User: What is the target, and where does the binder sit?

Reply: It is a histidine-containing phosphotransfer (HPt) domain protein from Desulfonatronum thiosulfatophilum. The site is mostly helical, with a hydrophobic patch bordered by polar and charged side chains. The structures and outcomes here are all computed, from models judged at the interface, and none is measured.

User: The target sequence is: MAPNLLENTQTDQAVSAVFDREGLLRRLMGDEEMVFSIMDMFLKTAAERISELNTRFEKNDMPAIWNEAHAIKGSALNAGFSAIAEVGVRLEQAAKEQDVAHISNLLIELERQYNLAQRFHRQQ

The starting design, a 63-residue minibinder with two helices, is: SLEARLRKLEEAYRLLEYFARELGEELSSDDDDDDTAKRFKETFDRMRNKIKSEIERVKAEMR

Folding the sequences together gives this model.
Amino acid sequence: MAPNLLENTQTDQAVSAVFDREGLLRRLMGDEEMVFSIMDMFLKTAAERISELNTRFEKNDMPAIWNEAHAIKGSALNAGFSAIAEVGVRLEQAAKEQDVAHISNLLIELERQYNLAQRFHRQQ
Amino acid sequence: SLEARLRKLEEAYRLLEYFARELGEELSSDDDDDDTAKRFKETFDRMRNKIKSEIERVKAEMR
Repeated sequence: MAPNLLENTQTDQAVSAVFDREGLLRRLMGDEEMVFSIMDMFLKTAAERISELNTRFEKNDMPAIWNEAHAIKGSALNAGFSAIAEVGVRLEQAAKEQDVAHISNLLIELERQYNLAQRFHRQQ
Repeated sequence: SLEARLRKLEEAYRLLEYFARELGEELSSDDDDDDTAKRFKETFDRMRNKIKSEIERVKAEMR
């Protein structure tokens, strides 16, 4: 059951992509252990970056928010966590526009998507 | 084809290098989870070596 995170997000809501574990596995030449290790380390690192994002948001540090969002976007895309990556893309743009209200909403969505990804990973 | 296989191997290698930079350098050894970081590094080194060897093998076949 995929939640409707923004309820009725209209225009820039890209299709929330399904986590693409099979795609990552193919790109890593079928190495299951490496796929699991990347997912595990990605989620550990993402938790730290989310914590840093919240700290930087409290301080209104837009460049730092951009940097953290950029890093999360990149690693999430490469690890196959497309939903997290989508939030990262939007966080980058919101930081550039200094759109505080939008950043606040996106951070909530990011934590929700992270929790979903963590639960999926734990169930493997 | 050998060219397609080489492209996939090179993409896999680039993906591994990416994660070594983004995830390997961000690991904290102060946490009691150093088993996680150690497992990641060991798995990464094994996979990197496997891919490098296969790249060399495919290039030799393409000569």

How do they meet?

Reply: Binder helix 1 runs from the target's M29 loop past L28 to S75 and N78. Helix 2 covers the target's M34, I38 and M41. Substitutions always belong to the binder, and the partners they touch to the target. Each step is compared with the parent, the best design so far.

User: Take A12L+L16Y+Y18F. A12 touches target M29, L16 touches L28 and M34, and Y18 lies against S75 and N78, hydrogen bonding to the G74 and S75 backbone.

Reply: Predicted binding is greatly reduced, and no reliable pose emerges. Larger side chains at 12 and 16 may crowd the interface, but their effects cannot be separated.

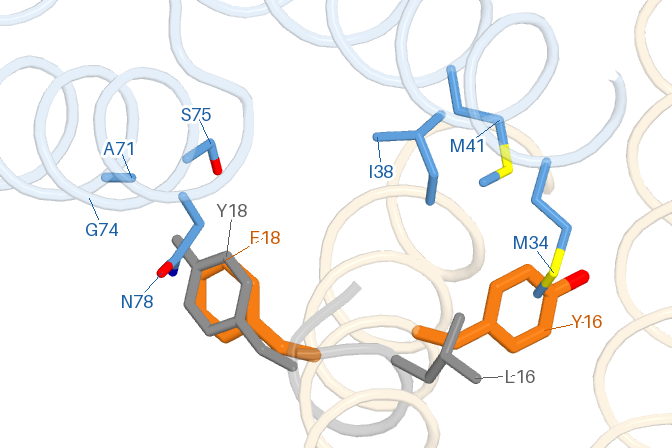
Y18F and L16Y near target M34, G74, S75 and N78, with old side chains gray, new ones orange and target residues blue. Only one of the repeated predictions is pictured each time, with dashes for its possible hydrogen bonds; the discussion ignores those that don't recur across predictions.

User: What about K8S+A12L+F40H+M47K? K8 grazes target M29, which A12 also contacts. F40 covers M34, S37, I38 and M41, while M47 meets L28, M29, D31 and M34.

Reply: The calculation strongly disfavors it and finds no convincing placement. A12L recurs, though lost hydrophobic packing on helix 2 could also be responsible.

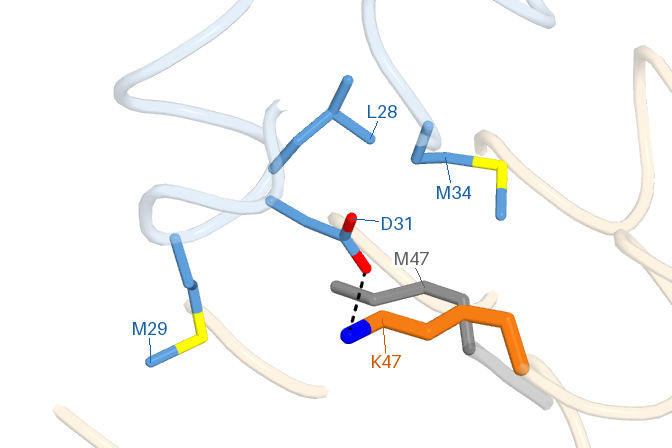
M47K beside target L28, M29, D31 and M34.

User: And K8A+E11D+Y18F+M47K? E11 has no lasting partner, and the others start as described.

Reply: Predicted binding is improved, and this becomes the parent. D11 forms a salt bridge with target R27, and K47 forms one with D31 while still touching M34. F18 rests on G74, S75 and N78, A8 skims R27 and M29, and binder E22 gains a hydrogen bond to S75. Matching charges at the rim probably help, though no substitution is isolated. Evidently Y18F and M47K can be accommodated despite the earlier losses.

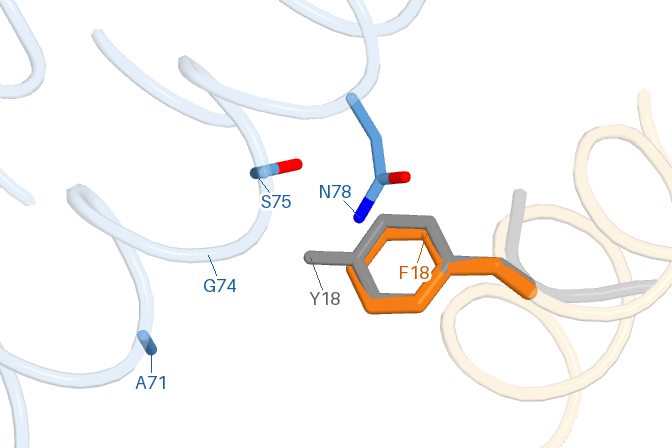
Y18F beside target A71, G74, S75 and N78.

User: Next is R5Y+L16Y+R57A. Neither arginine holds a steady contact, and L16 sits against target L28 and M34.

Reply: This is a poorer predicted binder. Y5 reaches M29 and Y16 keeps the leucine's partners, but binder F18, F40 and T43 each lose some packing. The bulkier Y16 may nudge the helices out of position.

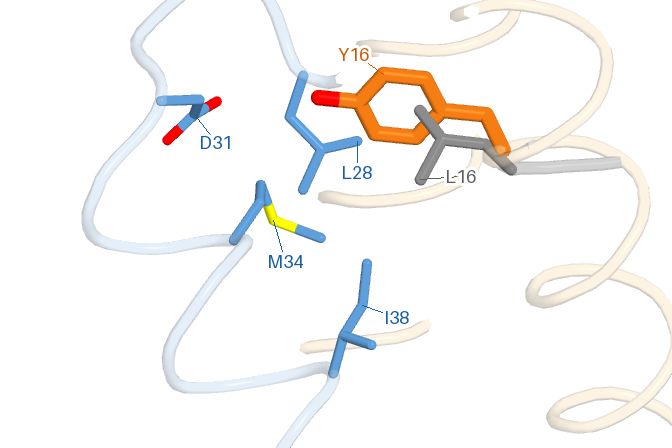
L16Y among target L28, D31, M34 and I38.

User: How does L15I+D33P fare? L15 contacts target R27, L28 and N78. Binder D33, in the loop, is near the like-charged target E48.

Reply: It is predicted to diminish binding. P33 has no partner, I15 misses N78, and binder E22 loses its bond to S75. Isoleucine branches nearer the backbone and may not span this gap as leucine does.

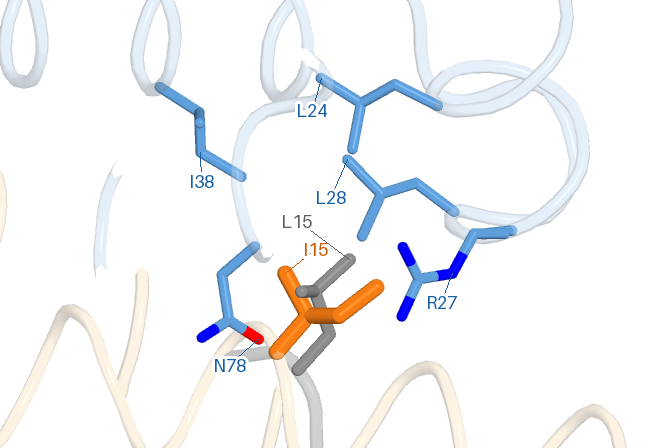
L15I near target R27, L28 and N78.

User: Consider E22N+T36Q+K47N. E22 bonds to target S75, T36 touches K44, and K47 pairs with D31 while lying on M34.

Reply: Predicted binding falls sharply. N22 and Q36 only brush their partners, and N47 keeps M34 but loses the salt bridge. The shorter, neutral asparagines probably cannot replace those polar links.

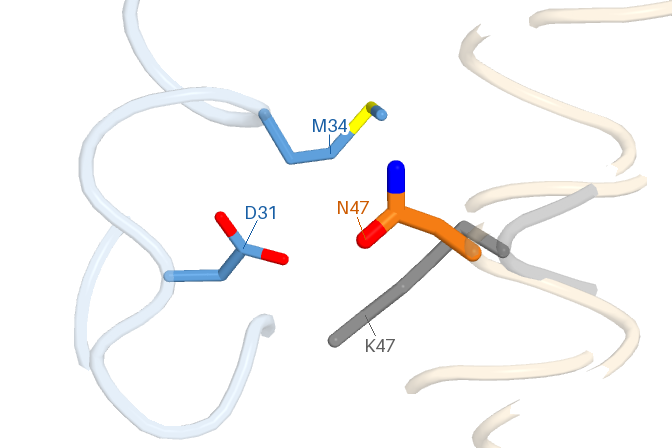
K47N beside target D31 and M34.

User: What of L15S+F18Y+F40H+K47Y? L15, F18 and K47 have the partners just described, and F40 now lies on target D40 and M41.

Reply: This is a far poorer predicted binder, with no dependable pose. Serine and histidine plausibly give up too much nonpolar surface, and tyrosine cannot supply lysine's charge.

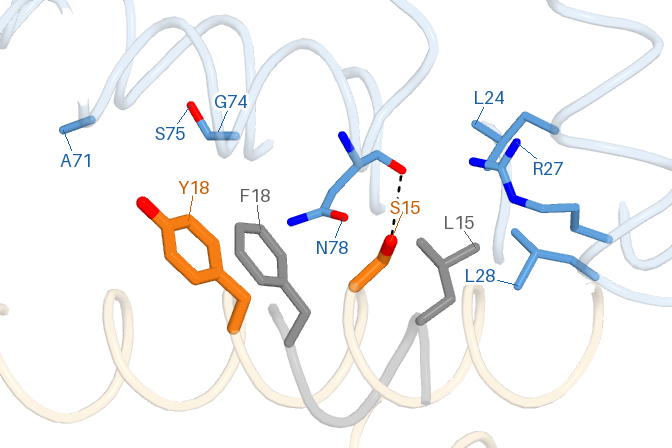
F18Y and L15S near target R27, L28, G74, S75 and N78.

User: Then L9R+A12V+D33E+T36F? L9 touches target M29, A12 grazes R27, binder D33 is near E48, and T36 meets K44.

Reply: The calculation disfavors it. R9 retains M29, V12 reaches L28 and M29, F36 adds target D40, and binder E33 has no partner. However, binder D11 loses R27 and L16 loses L28. Extra bulk at 12 may displace its neighbors, which would also fit the A12L results.

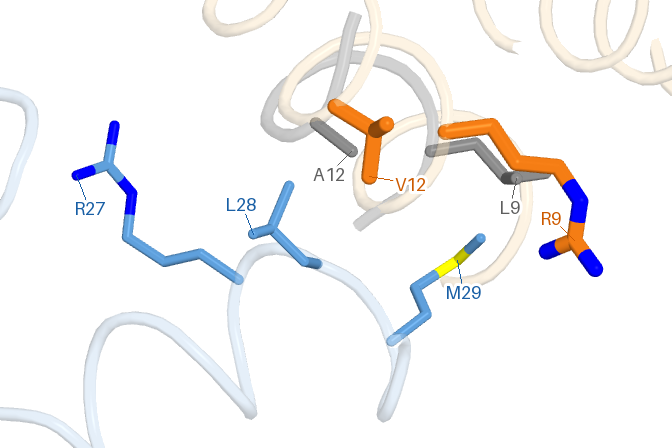
A12V and L9R beside target R27, L28 and M29.

User: What happens with R5Y+F40D? R5 has no steady partner, and F40 rests on target D40 and M41.

Reply: Predicted binding is reduced. Y5 finds M29 again, but the new aspartate holds no contact. Losing the ring over M41 is the likelier cause.

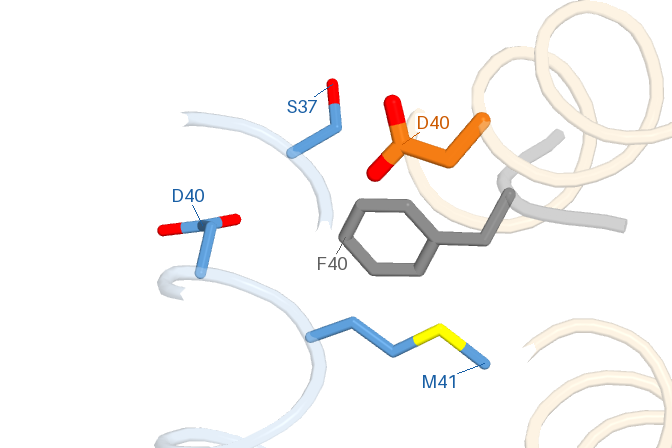
F40D near target S37, D40 and M41.

User: And D30H+F40D? Binder D30 has no regular contact, and F40 starts in the same place.

Reply: This too is a poorer predicted binder. H30 hydrogen bonds to target E48, but binder D40 sits close to target D40, where repulsion is expected. Losses with different companions point toward F40D.

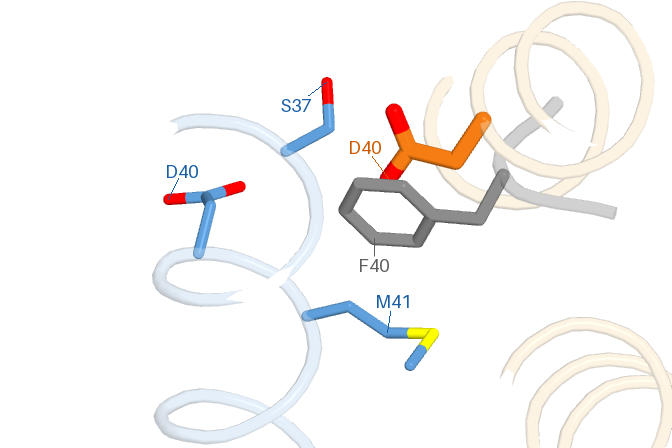
F40D alongside target S37, D40 and M41.

User: How about D33P+F40R+F44L+N49A? D33 and F40 are as before, N49 has no steady partner, and F44 spans target M34, S37, I38 and M41.

Reply: The set is disfavored by the calculation. R40 bridges to target D40 and keeps M41, but L44 retains only M34. Neither P33 nor A49 engages the target. The new charge pair may not repay the lost aromatic packing.

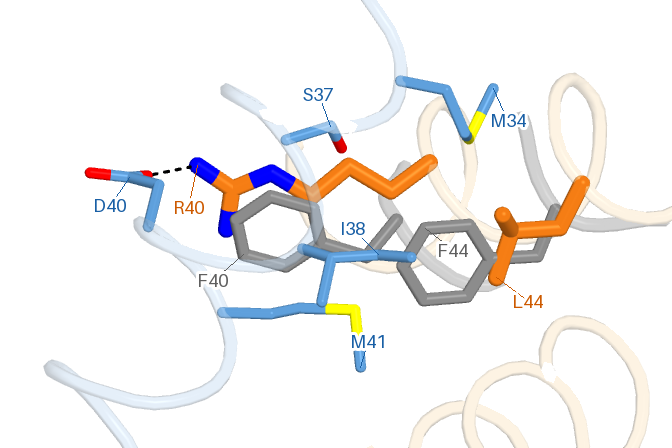
F40R and F44L against target M34, S37, I38, D40 and M41.

User: Next, L9A+L15F+F44P. L9 meets target M29, L15 meets R27, L28 and N78, and F44 covers the patch around I38.

Reply: Predicted binding drops steeply, leaving no trustworthy pose. Proline removes the ring and probably disrupts helix 2, although the other substitutions may contribute.

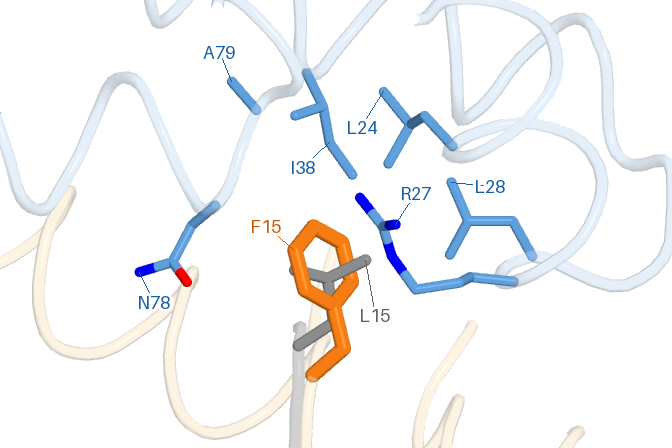
L15F near target L24, R27, L28 and N78.

User: What does D11Q+E26M+T43Y do? D11 pairs with target R27, E26 is near the like-charged E48, and T43 touches M34.

Reply: It is predicted to boost binding and is carried forward as the parent. Q11 lies against R27, M26 against T45, and Y43 against target E33, M34 and S37, with a hydrogen bond to E33. Relieved repulsion and broader packing may share the credit. The salt bridge at 11 appears dispensable.

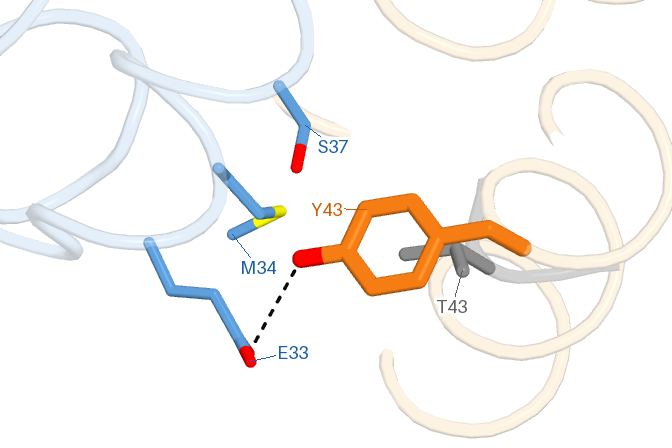
T43Y beside target E33, M34 and S37.

User: Consider F18L+F19H+F40L+F44W. F18 touches target G74, S75 and N78; F19 touches I38, M41, N78 and A79; F40 touches D40, M41 and K44; and F44 touches S37, I38 and M41.

Reply: The calculation heavily disfavors this, and the placement is uncertain. Changing the size or polarity of all these phenylalanines probably spoils the central fit.

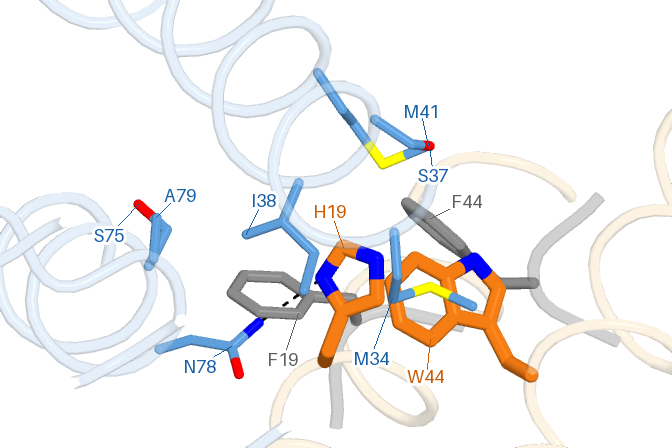
F19H and F44W near target M34, I38, M41, N78 and A79.

User: And Q11E+F40H+R63A? Q11 rests on target R27, F40 on D40, M41 and K44, and R63 has no steady partner.

Reply: Predicted binding is much reduced. E11 gains a salt bridge to R27 and A63 stays unengaged, while H40 keeps only M41. Since an acid at 11 is tolerated in an earlier parent, the smaller, more polar ring at 40 is the main suspect.

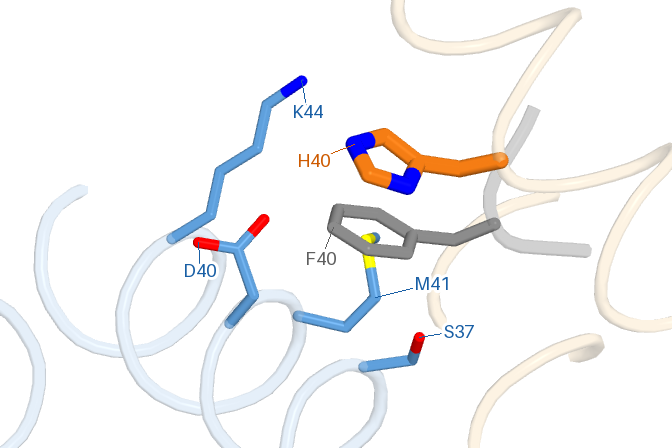
F40H near target S37, D40, M41 and K44.

User: What about A8F+L9F+Q11L+F44W? A8 and L9 contact target M29, Q11 contacts R27, and F44 contacts S37, I38 and M41.

Reply: It is a much poorer predicted binder. F8 reaches L28 and M29 and L11 keeps R27, but F9 and W44 have no stable contacts, and binder L15 loses R27 and L28. The larger rings may prevent close seating.

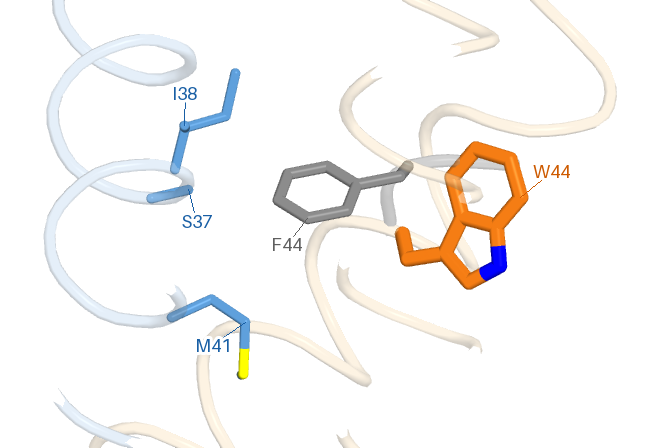
F44W near target S37, I38 and M41.

User: How does R5Y+Y43Q compare? R5 lacks a steady partner, while Y43 bonds to target E33 and lies along M34 and S37.

Reply: It is favored by the calculation and becomes the parent. Y5 settles on M29, and Q43 touches M34 and hydrogen bonds to S37. Binder L16 regains L28 and F44 regains M34, so the slimmer glutamine may let the core sit closer. Y5 may help too, and its earlier losses could reflect its companions.

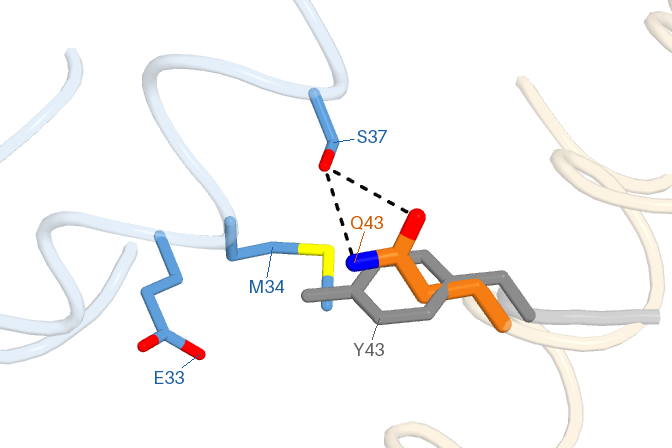
Y43Q beside target E33, M34 and S37.

User: Take Y5R+A20Y+F40D+S53A. Y5 touches target M29, A20 and S53 have no steady partners, and F40 covers S37, D40, M41 and K44.

Reply: A large loss of binding is predicted. R5 still touches M29, Y20 skims M41, and A53 makes no contact. Binder D40 bridges to target K44 but sits near target D40 and no longer covers M41, again suggesting that charge cannot replace this ring.

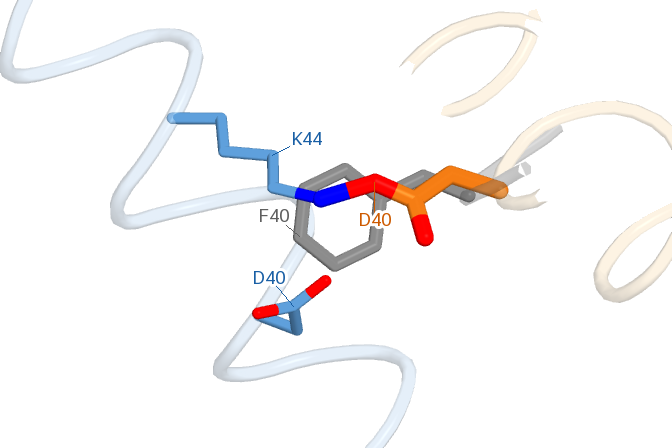
F40D near target D40 and K44, with the old binder laid onto the new pose.

User: And Y5L+L16Y+F18W+E22D? Y5 meets target M29, L16 meets L28 and M34, and F18 meets G74, S75 and N78. E22 pairs with R49 and bonds to S75.

Reply: Predicted binding is markedly reduced. Y16 and W18 keep the same partners, but L5 only grazes M29, and D22 holds R49 without S75. Shorter reach and crowding may both matter, though the contacts do not fully explain so large a drop.

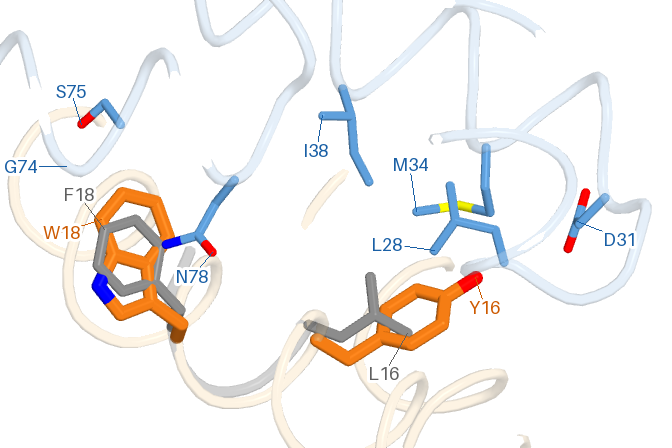
F18W and L16Y near target L28, M34, G74, S75 and N78.

User: Which design comes out best?

Reply: The parent carrying R5Y+K8A+E11Q+Y18F+E26M+T43Q+M47K relative to the start. It is a far better predicted binder, with a confidently modelled interface.

Its sequence is: SLEAYLRALEQAYRLLEFFARELGEMLSSDDDDDDTAKRFKEQFDRKRNKIKSEIERVKAEMR

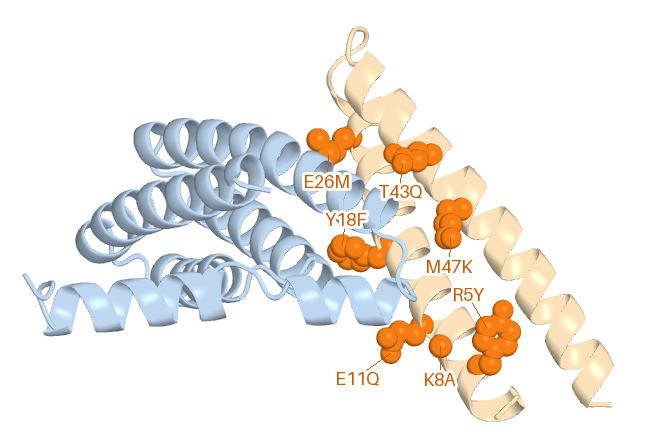
The whole final complex, with the target pale blue, the binder pale orange and side chains that differ from the start as orange spheres.

User: So what does this target want from a binder?

Reply: The predictions favor a closely fitted hydrophobic center. Binder F19, F40 and F44 cover the target surface around I38 and M41, with L23 alongside. L15 and L16 meet target L28, and F18 lies over G74, S75 and N78. At the edges, binder Y5, A8 and L9 surround target M29, and M26 rests on T45.

Around that center, they favor polar side chains long enough to reach their partners: binder E22 for target R49 and S75, Q43 for S37, and K47 for D31. Binder position 11 accepts aspartate or glutamine beside target R27.

The calculations disfavor designs with extra bulk at binder 12 or 16, shortened side chains at 22, or replacements for L15, F40 or F44, even when a new salt bridge forms. Because the substitutions come in groups, these preferences remain inferences.